Mutating a minibinder against a Plasmodium vivax variable surface protein

The target is a variable surface protein from Plasmodium vivax.

Target sequence: MNPWNTDVRVKCNLKSDKLYKMLCQIEQSLKYIREYITLFDVDIKMALDYLIYWFYGQLNEIGNNVNNINLFHNKVTNYMNDEFPELQDYLNKKYIKSYNIKVLQNKKKLYDFLNYYIYIKDMLSKGRNNQDYCNYIGYIFKLYKEIHDDYNSMNSGWYDDEIELFKTKFSDVDKEINLLEEKCLHINLNLIFDKNNKSIRLIEQEKSKEKVEKTFESIKTIPQV

Starting binder: SRAPLRVFFYVLSLDDDRFAEFSSLSPDDKVSRFARDFFASNPGFSDETRRTITAAAREIFSR

Folding the sequences together gives this model.
């Protein structure tokens, strides 16, 4: 089955609204995802995560629209519950907890970093000290600290999934910290990692959130995974 | 490997004009177009990783 089938685009081109066209394309493409997963031996949970965070990356143009985010969530969860009933517990953990588009954009940024980090680590270990890599890592850790501070103060649960992913990825702090401290001389990593708690150490930011976003936009090696 | 997912979502992200053009390409031209666009938007991959992702795209588009 070929997810680039022109029949998907023909059906969805009848939608006048750009968002409804996009959601139509996602819904129609989900009809093929089981065959695609089987054909290319793709992990189903990884495919689901990729779809959800990809959708978050596509929402930049629609603003903070609760109805559109609810529509996407309902279409994806209904399909996945029907086709993969064994994943219902996993899908319940992925339930959207905030419809604020800035929150969803931040979730996307963290997810992209976590999937890209292994390639950054490979490049750094080969002696390739790229300032953009180190700036990207520094940006993401500052973003994570802001999220963690907001999470503690708001007690909202908005970022539970991303906080868990981050803690799991950096659970072996000695391996990750030593590489970053050696290769990224401009990052004060002693202020980021808490080796004793097996968690990322919280660091007070010296920059406003607006400054952090401007820095992110200037970094040219940020992947679009 | 995430490579099959990268290919799937690259195609899903194409706007209508780019998708129409892409759909008319031969498999080899699809691989070349994917590689050009994907690595321009994702510049941090080593040559070895680029070859691995490109090989996966070739397998996918030749079906």
């Amino acid at each position: 089955m070929n997810p680039w089938n022109t029949d998907v685009r023909v059906k969805c081109n009848l939608k006048s609204d750009k968002l409804y066209k996009m959601l139509c394309q996602i819904e129609q493409s989900l009809k093929y995802i089981r065959e695609y997963i089987t054909l290319f031996d793709v992990d189903i949970k990884m495919a689901l995560d990729y779809l959800i965070y990809w959708f978050y990356g596509q929402l930049n143009e629609i603003g903070n629209n609760v109805n559109n985010i609810n529509l996407f969530h309902n279409k994806v969860t209904n399909y996945m519950n029907d086709e993969f009933p064994e994943l219902q517990d996993y899908l319940n953990k992925k339930y959207i907890k905030s419809y604020n588009i800035k929150v969803l954009q931040n979730k996307k940024k963290l997810y992209d970093f976590l999937n890209y980090y292994i390639y950054i680590k490979d490049m750094l270990s080969k002696g390739r000290n790229n300032q953009d890599y180190c700036n990207y890592i520094g940006y993401i850790f500052k973003l994570y600290k802001e999220i963690h501070d907001d999470y503690n103060s708001m007690n909202s649960g908005w970022y539970d999934d991303e906080i868990e992913l981050f803690k799991t990825k950096f659970s072996d702090v000695d391996k990750e910290i030593n590489l970053l401290e050696e290769k990224c001389l401009h990052i004060n990593l002693n202020l980021i990692f808490d080796k004793n708690n097996k968690s990322i150490r919280l660091i007070e930011q010296e920059k406003s959130k607006e400054k952090v976003e401007k820095t992110f936009e200037s970094i040219k090696t940020i992947p679009q995974v | 490997s995430r490579a099959p997912l990268r290919v799937f979502f690259y195609v899903l992200s194409l706007d209508d004009d780019r998708f129409a053009e892409f759909s008319s390409l031969s498999p080899d031209d699809k691989v070349s177009r994917f590689a050009r666009d994907f690595f321009a938007s994702n510049p941090g991959f080593s040559d070895e990783t680029r070859r691995t992702i490109t090989a996966a795209a070739r397998e996918i588009f030749s079906r």

All structures and changes in binding are computational predictions, unconfirmed by measurement.

The first mutant is L14M + I60Q. The binder's Leu14 hydrogen-bonds through its backbone to the target's Arg9, and Ile60, in helix 4, rests against the target's Trp4 and Phe40. The mutant ranks far lower than the starting design, with no reliable binding position predicted. Glutamine may suit that aromatic patch poorly, but either mutation could be responsible.

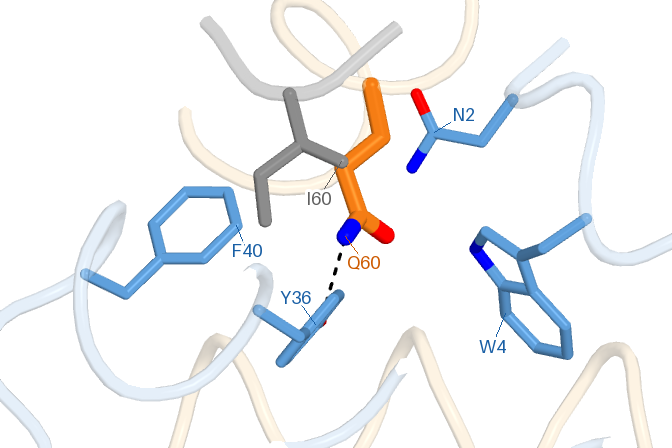
I60Q near the target's Trp4, Tyr36 and Phe40, with the old side chain gray, the new one orange and target residues blue. Here and below, any dashes link polar atoms that lie close in one sampled model; a bond that most other predictions lack is treated as absent in the text.

Next comes F9V + V11R + N42I. In helix 1, Phe9 sits against the target's Tyr50, Leu51 and Trp54, while Val11 meets its Trp4 and Arg9. The binder's Asn42 touches the target's Pro223 and hydrogen-bonds to the Gln224 backbone. This is a far poorer predicted binder, with no dependable placement. Shrinking a large hydrophobic anchor and putting a charge beside a tryptophan are both plausible costs.

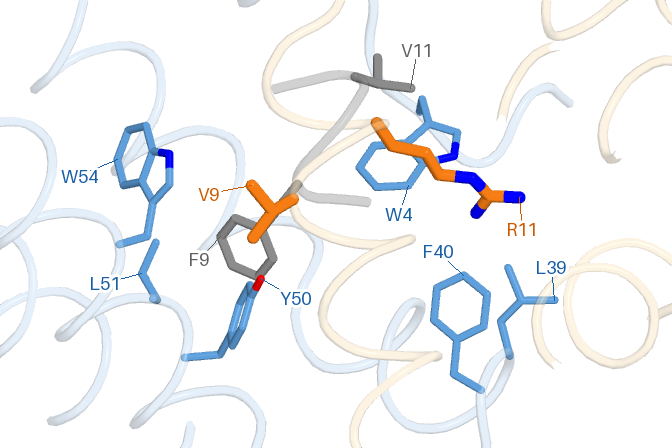
F9V and V11R with the target's Trp4, Phe40, Tyr50, Leu51 and Trp54.

L14Y + D16E + N42V revisits Leu14 and Asn42 and lengthens Asp16, which forms salt bridges with the target's Arg9 and Lys21. The combination is computed to be unfavorable. Tyr14 keeps the backbone bond, but Glu16 trades the salt bridges for a hydrogen bond to the target's Asn13, and Val42 shifts to the target's Tyr116. Charge alone may not suffice at position 16 if the reach is different.

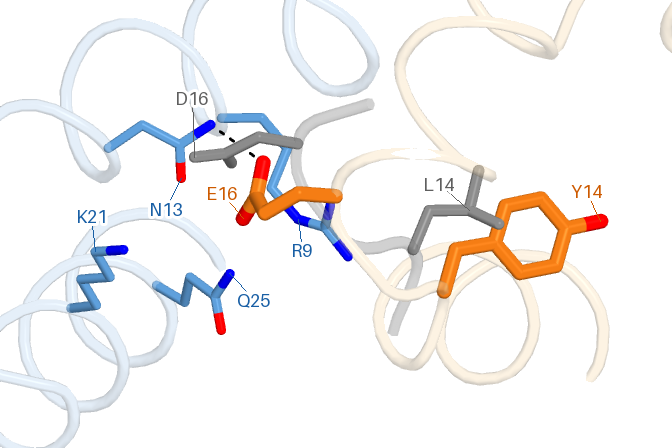
D16E and L14Y with the target's Arg9, Asn13, Lys21 and Gln25.

In P4D + F61Y, the outgoing Pro4 nestles among the target's Tyr36, Phe40 and Val42, with a backbone hydrogen bond to Tyr36, and Phe61 touches the target's Trp4. The mutant ranks far lower and cannot be placed with confidence. Burying aspartate in a hydrophobic pocket is a likely cost, though F61Y may contribute.

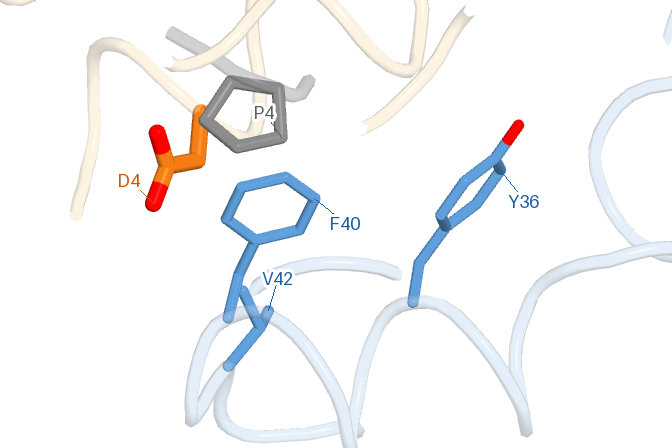
P4D beside the target's Tyr36, Phe40 and Val42.

R6A + P43A replaces residues with only faint contacts: Arg6 near the target's Tyr50, Tyr119 and Val225, and Pro43 near its Tyr116 and Lys220 to Ile222. The pair is computed to be strongly unfavorable, leaving the binding position uncertain. The contacts do not explain this, although proline may help shape the binder's loop.

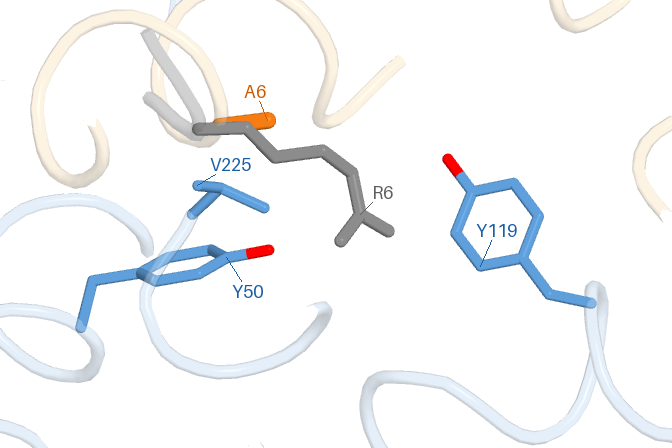
R6A near the target's Tyr50, Tyr119 and Val225.

R6D + G44L + A56V reverses the charge at position 6. It also replaces Gly44, whose backbone hydrogen-bonds to the target's Tyr116 and Tyr133, and Ala56, which has no lasting target contact. This is a better predicted binder and becomes the best design so far. Asp6 hydrogen-bonds to the target's Tyr50 and Tyr116, Leu44 reaches its Ile120, Tyr133 and Tyr136, and the binder's Glu48 gains a salt bridge to the target's Lys126. Val56 stays clear. Pairing tyrosine hydroxyls with a carboxylate and covering hydrophobic surface could both help.

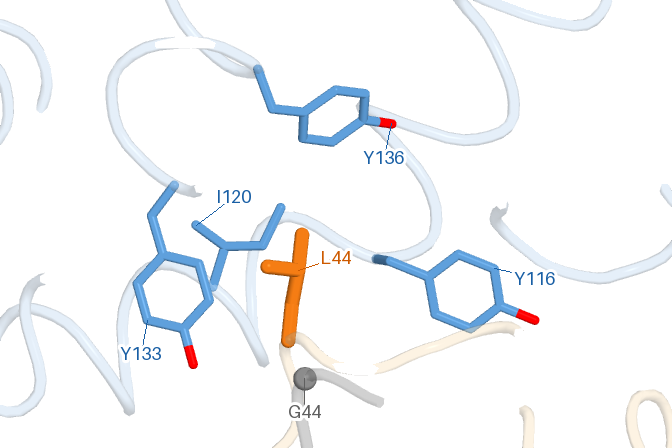
G44L among the target's Tyr116, Ile120, Tyr133 and Tyr136.

On that new background, L12R + F45P alters Leu12, which touches the target's Gln25 and Trp54, and Phe45, which lies against its Tyr116 and Tyr119. The mutant ranks lower. Arg12 hydrogen-bonds to the target's Ser29 and Pro3 backbone, Pro45 keeps only Tyr119, and the binder's Asp6 loses its bond to Tyr116. The new polar contacts apparently do not repay the losses.

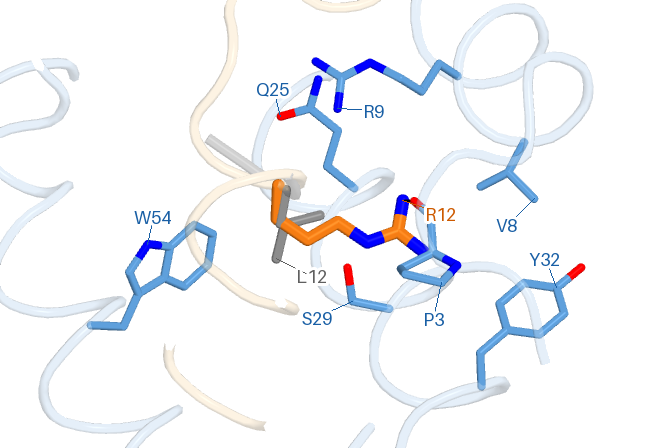
L12R with the target's Pro3, Gln25, Ser29 and Trp54.

S41T enlarges a helix 3 serine that just grazes the target's Lys220, Thr221 and Ile222. The ranking is essentially unchanged, and the mutation is not kept. Thr41 makes no consistent contact, so the extra methyl group seems to add little.

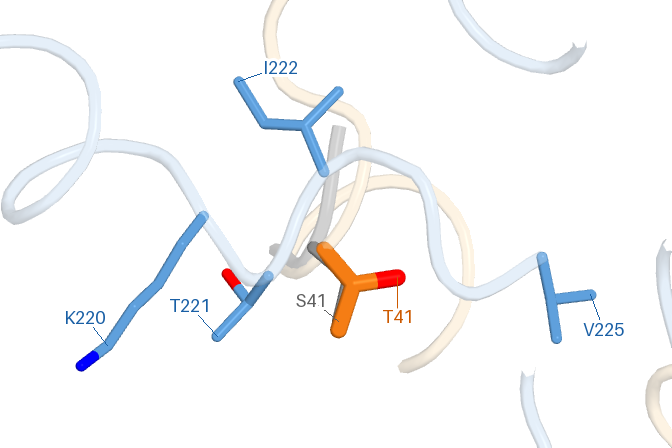
S41T near the target's Lys220, Thr221 and Ile222.

R2M + S41A shrinks the same serine and replaces Arg2, which lies along the target's Met46, Tyr50 and Asn115 and hydrogen-bonds to Asn115. The pair is computed to be favorable and is carried forward. Met2 keeps those neighbors without the hydrogen bond, and Ala41 touches the target's Pro223. Arginine's greasy stem may have mattered more than its charge, though the credit cannot be divided between the mutations.

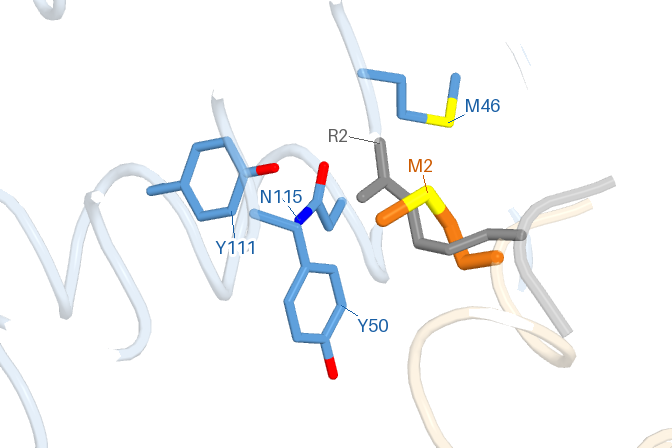
R2M with the target's Met46, Tyr50, Tyr111 and Asn115.

L5E + F9M + L44T changes Leu5, lodged among the target's Val42, Met46, Ala47 and Tyr50, along with Phe9 beside the target's Trp54 and Leu44 beside its Tyr133. The result ranks far below the best design so far, with no trustworthy model of the complex. A carboxylate in Leu5's nonpolar pocket is one suspect, but all three mutations alter hydrophobic contacts.

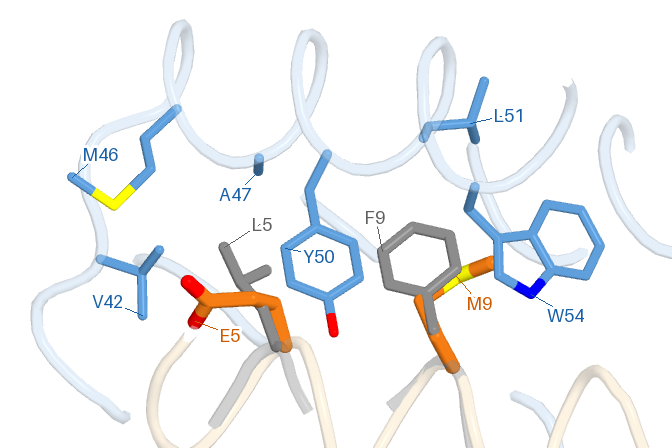
L5E and F9M, overlaid on the earlier design's pose, with the target's Val42, Met46, Ala47, Tyr50, Leu51 and Trp54.

F45L removes the ring that meets the target's Tyr116 and Tyr119. It is computed to be about neutral, and Phe45 stays. Leu45 still touches Tyr119, suggesting that this loop position does not strictly need an aromatic residue.

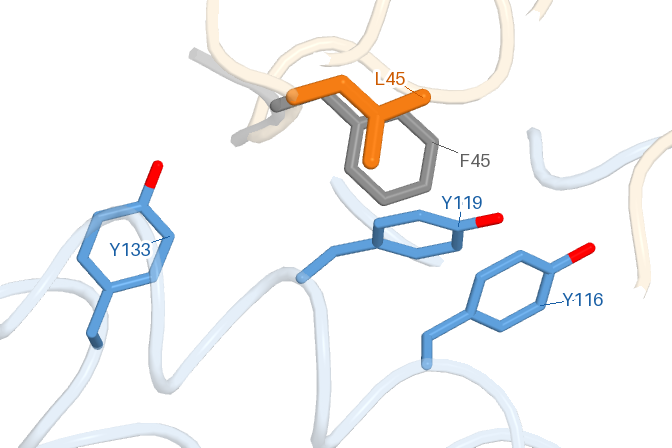
F45L with the target's Tyr116, Tyr119 and Tyr133.

F9W + D16S enlarges the ring facing the target's Tyr50, Leu51 and Trp54 and replaces the aspartate paired with its Arg9 and Lys21. This is a much poorer predicted binder. Trp9 keeps the same neighbors, whereas Ser16, like Glu16 earlier, has a hydrogen bond to the target's Asn13 in place of the salt bridges. That loss probably matters, though tryptophan might also fit badly.

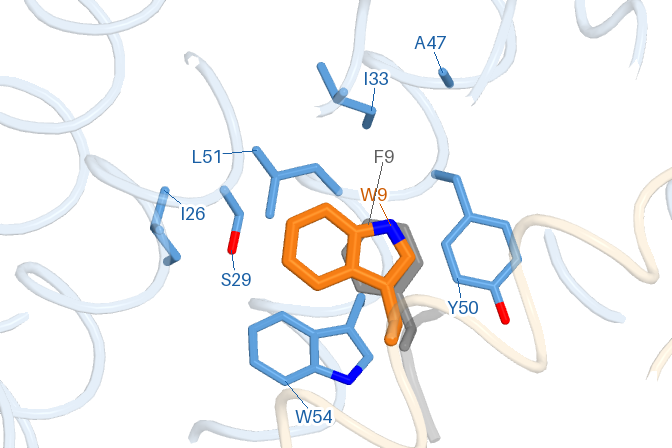
F9W among the target's Ile33, Tyr50, Leu51 and Trp54.

F9M + F45I replaces both Phe9, against the target's Tyr50, Leu51 and Trp54, and Phe45, against its Tyr116 and Tyr119. The mutant ranks far lower. Met9 loses Tyr50, Ile45 loses Tyr119, and the binder's Leu5 slips off the target's Val42 and Met46. Since leucine is tolerated at 45, suspicion falls on F9M, but branched isoleucine may behave differently.

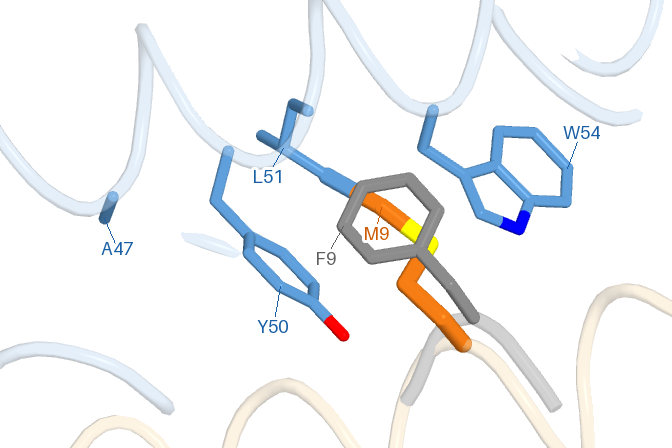
F9M with the target's Ala47, Tyr50, Leu51 and Trp54.

R18E + F45L repeats the leucine substitution beside the target's Tyr116 and Tyr119 and reverses the charge of Arg18, a helix 2 residue that only brushes the target's Val225. It is computed to be strongly unfavorable. Glu18 has no stable contact, Leu45 touches only Tyr116, and the binder's Pro4 loses the target's Tyr36. Because F45L alone is neutral, R18E is implicated, at least in this pairing, though its own contacts do not show why.

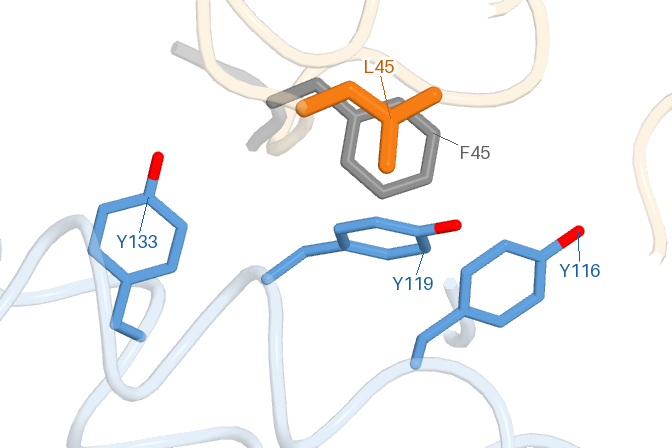
F45L beside the target's Tyr116, Tyr119 and Tyr133.

L5I + L12Y changes two helix 1 leucines, one in the target's pocket around Val42 and Met46, the other by its Gln25 and Trp54. The mutant is a far poorer predicted binder. Ile5 loses Met46, and Tyr12 reaches the target's Pro3, Gln28, Ser29 and Tyr32. Meanwhile the binder's Phe9 and Ser13 lose the target's Trp54, and Asp16 loses the target's Lys21. The bulky tyrosine may be displacing the helix.

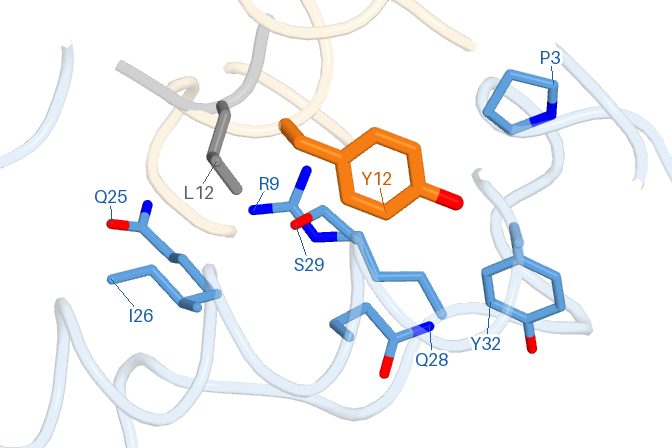
L12Y with the target's Pro3, Gln25, Gln28, Ser29 and Tyr32.

L5M + E59D + F61L changes Leu5 in that same pocket, shortens Glu59, which touches the target's Phe40, and replaces Phe61, now without a regular contact. It ranks about level with the best design so far and is not adopted. Met5 retains the target's Val42, Ala47 and Tyr50, Asp59 hardly reaches Phe40, and Leu61 stays clear. The pocket appears to accept a flexible hydrophobic substitute.

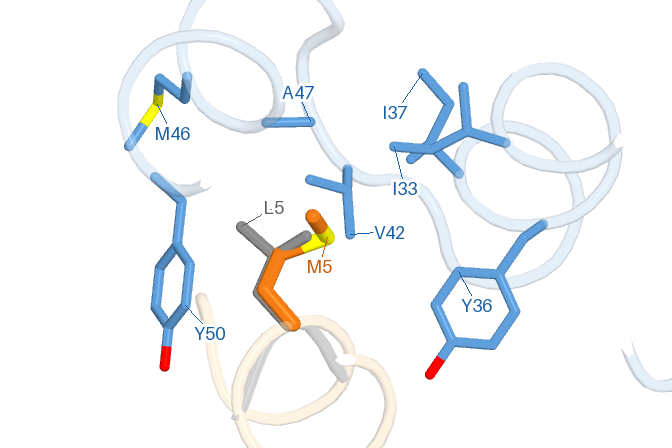
L5M among the target's Val42, Met46, Ala47 and Tyr50.

L14W + D15Y + P43I puts bulky residues in two loops. Leu14 bonds through its backbone to the target's Arg9, Asp15 skims the same arginine, and Pro43 has no persistent contact. The mutant ranks far lower, and no convincing binding position emerges. The contacts explain little, but disturbed loop geometry is possible.

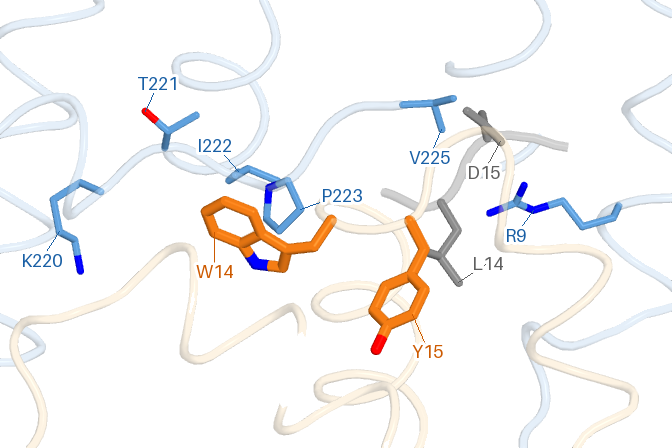
D15Y and L14W, overlaid on the earlier design's pose, with the target's Arg9, Pro223 and Val225.

I60T replaces the isoleucine that now rests against the target's Tyr36 and Phe40. It is computed to be favorable and is kept. Thr60 touches the target's Trp4 and Tyr36 and hydrogen-bonds to Tyr36, while the binder's Val56 meets the target's Phe40. Threonine probably succeeds by keeping a compact, branched shape while adding a hydroxyl, a combination that the longer glutamine lacks.

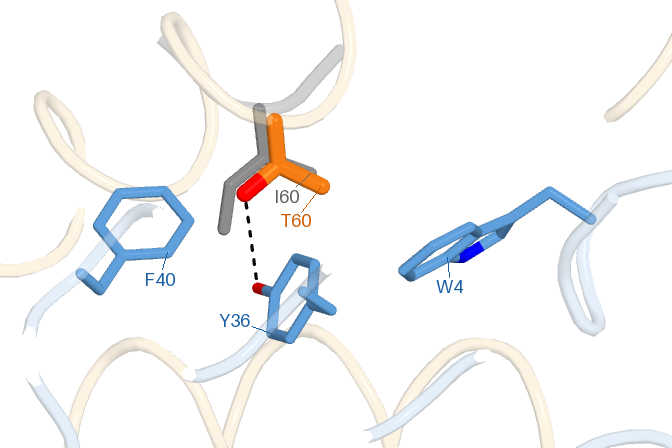
I60T with the target's Trp4, Tyr36 and Phe40.

This is the best design overall, carrying R2M + R6D + S41A + G44L + A56V + I60T. It is a far better predicted binder than the start, and its interface is modelled with confidence.

Final binder: SMAPLDVFFYVLSLDDDRFAEFSSLSPDDKVSRFARDFFAANPLFSDETRRTITAVARETFSR

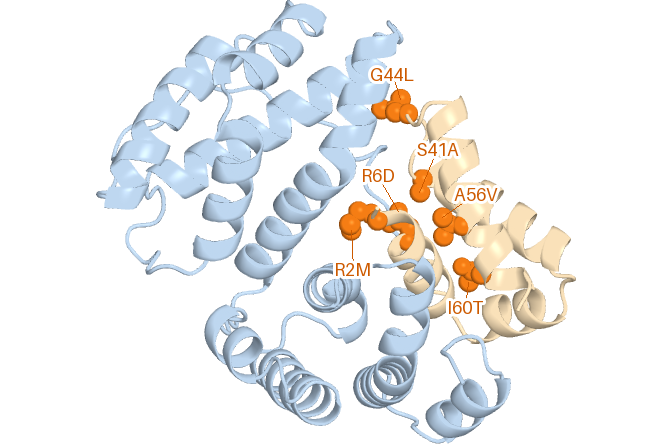
The final complex, with the target pale blue, the binder pale orange and the side chains that differ from the start as orange spheres.

The predictions favor a hydrophobic face on the binder's helix 1: methionine at 2, proline at 4, leucine or methionine at 5, phenylalanine at 8 and 9, valine at 11 and leucine at 12. These cover the target's Trp4, Tyr36, Phe40, Val42, Met46, Tyr50 and Trp54. In the loop after helix 3, they favor leucine at 44 against the target's Tyr133 and phenylalanine or leucine at 45 against its Tyr119.

Around those patches, they favor short polar side chains with nearby partners: aspartate at 6 for the target's Tyr50 and Tyr116, aspartate at 16 for its Arg9 and Lys21, and threonine at 60 for its Tyr36.

They argue against charges at binder positions 4, 5 and 11, larger residues at 12, an acid at 18, and replacing Phe9, Leu14, Asp16, Asn42 or Pro43. Most of these preferences come from combined mutations and are tentative for any one position; the gain from Thr60 is the only one computed in isolation.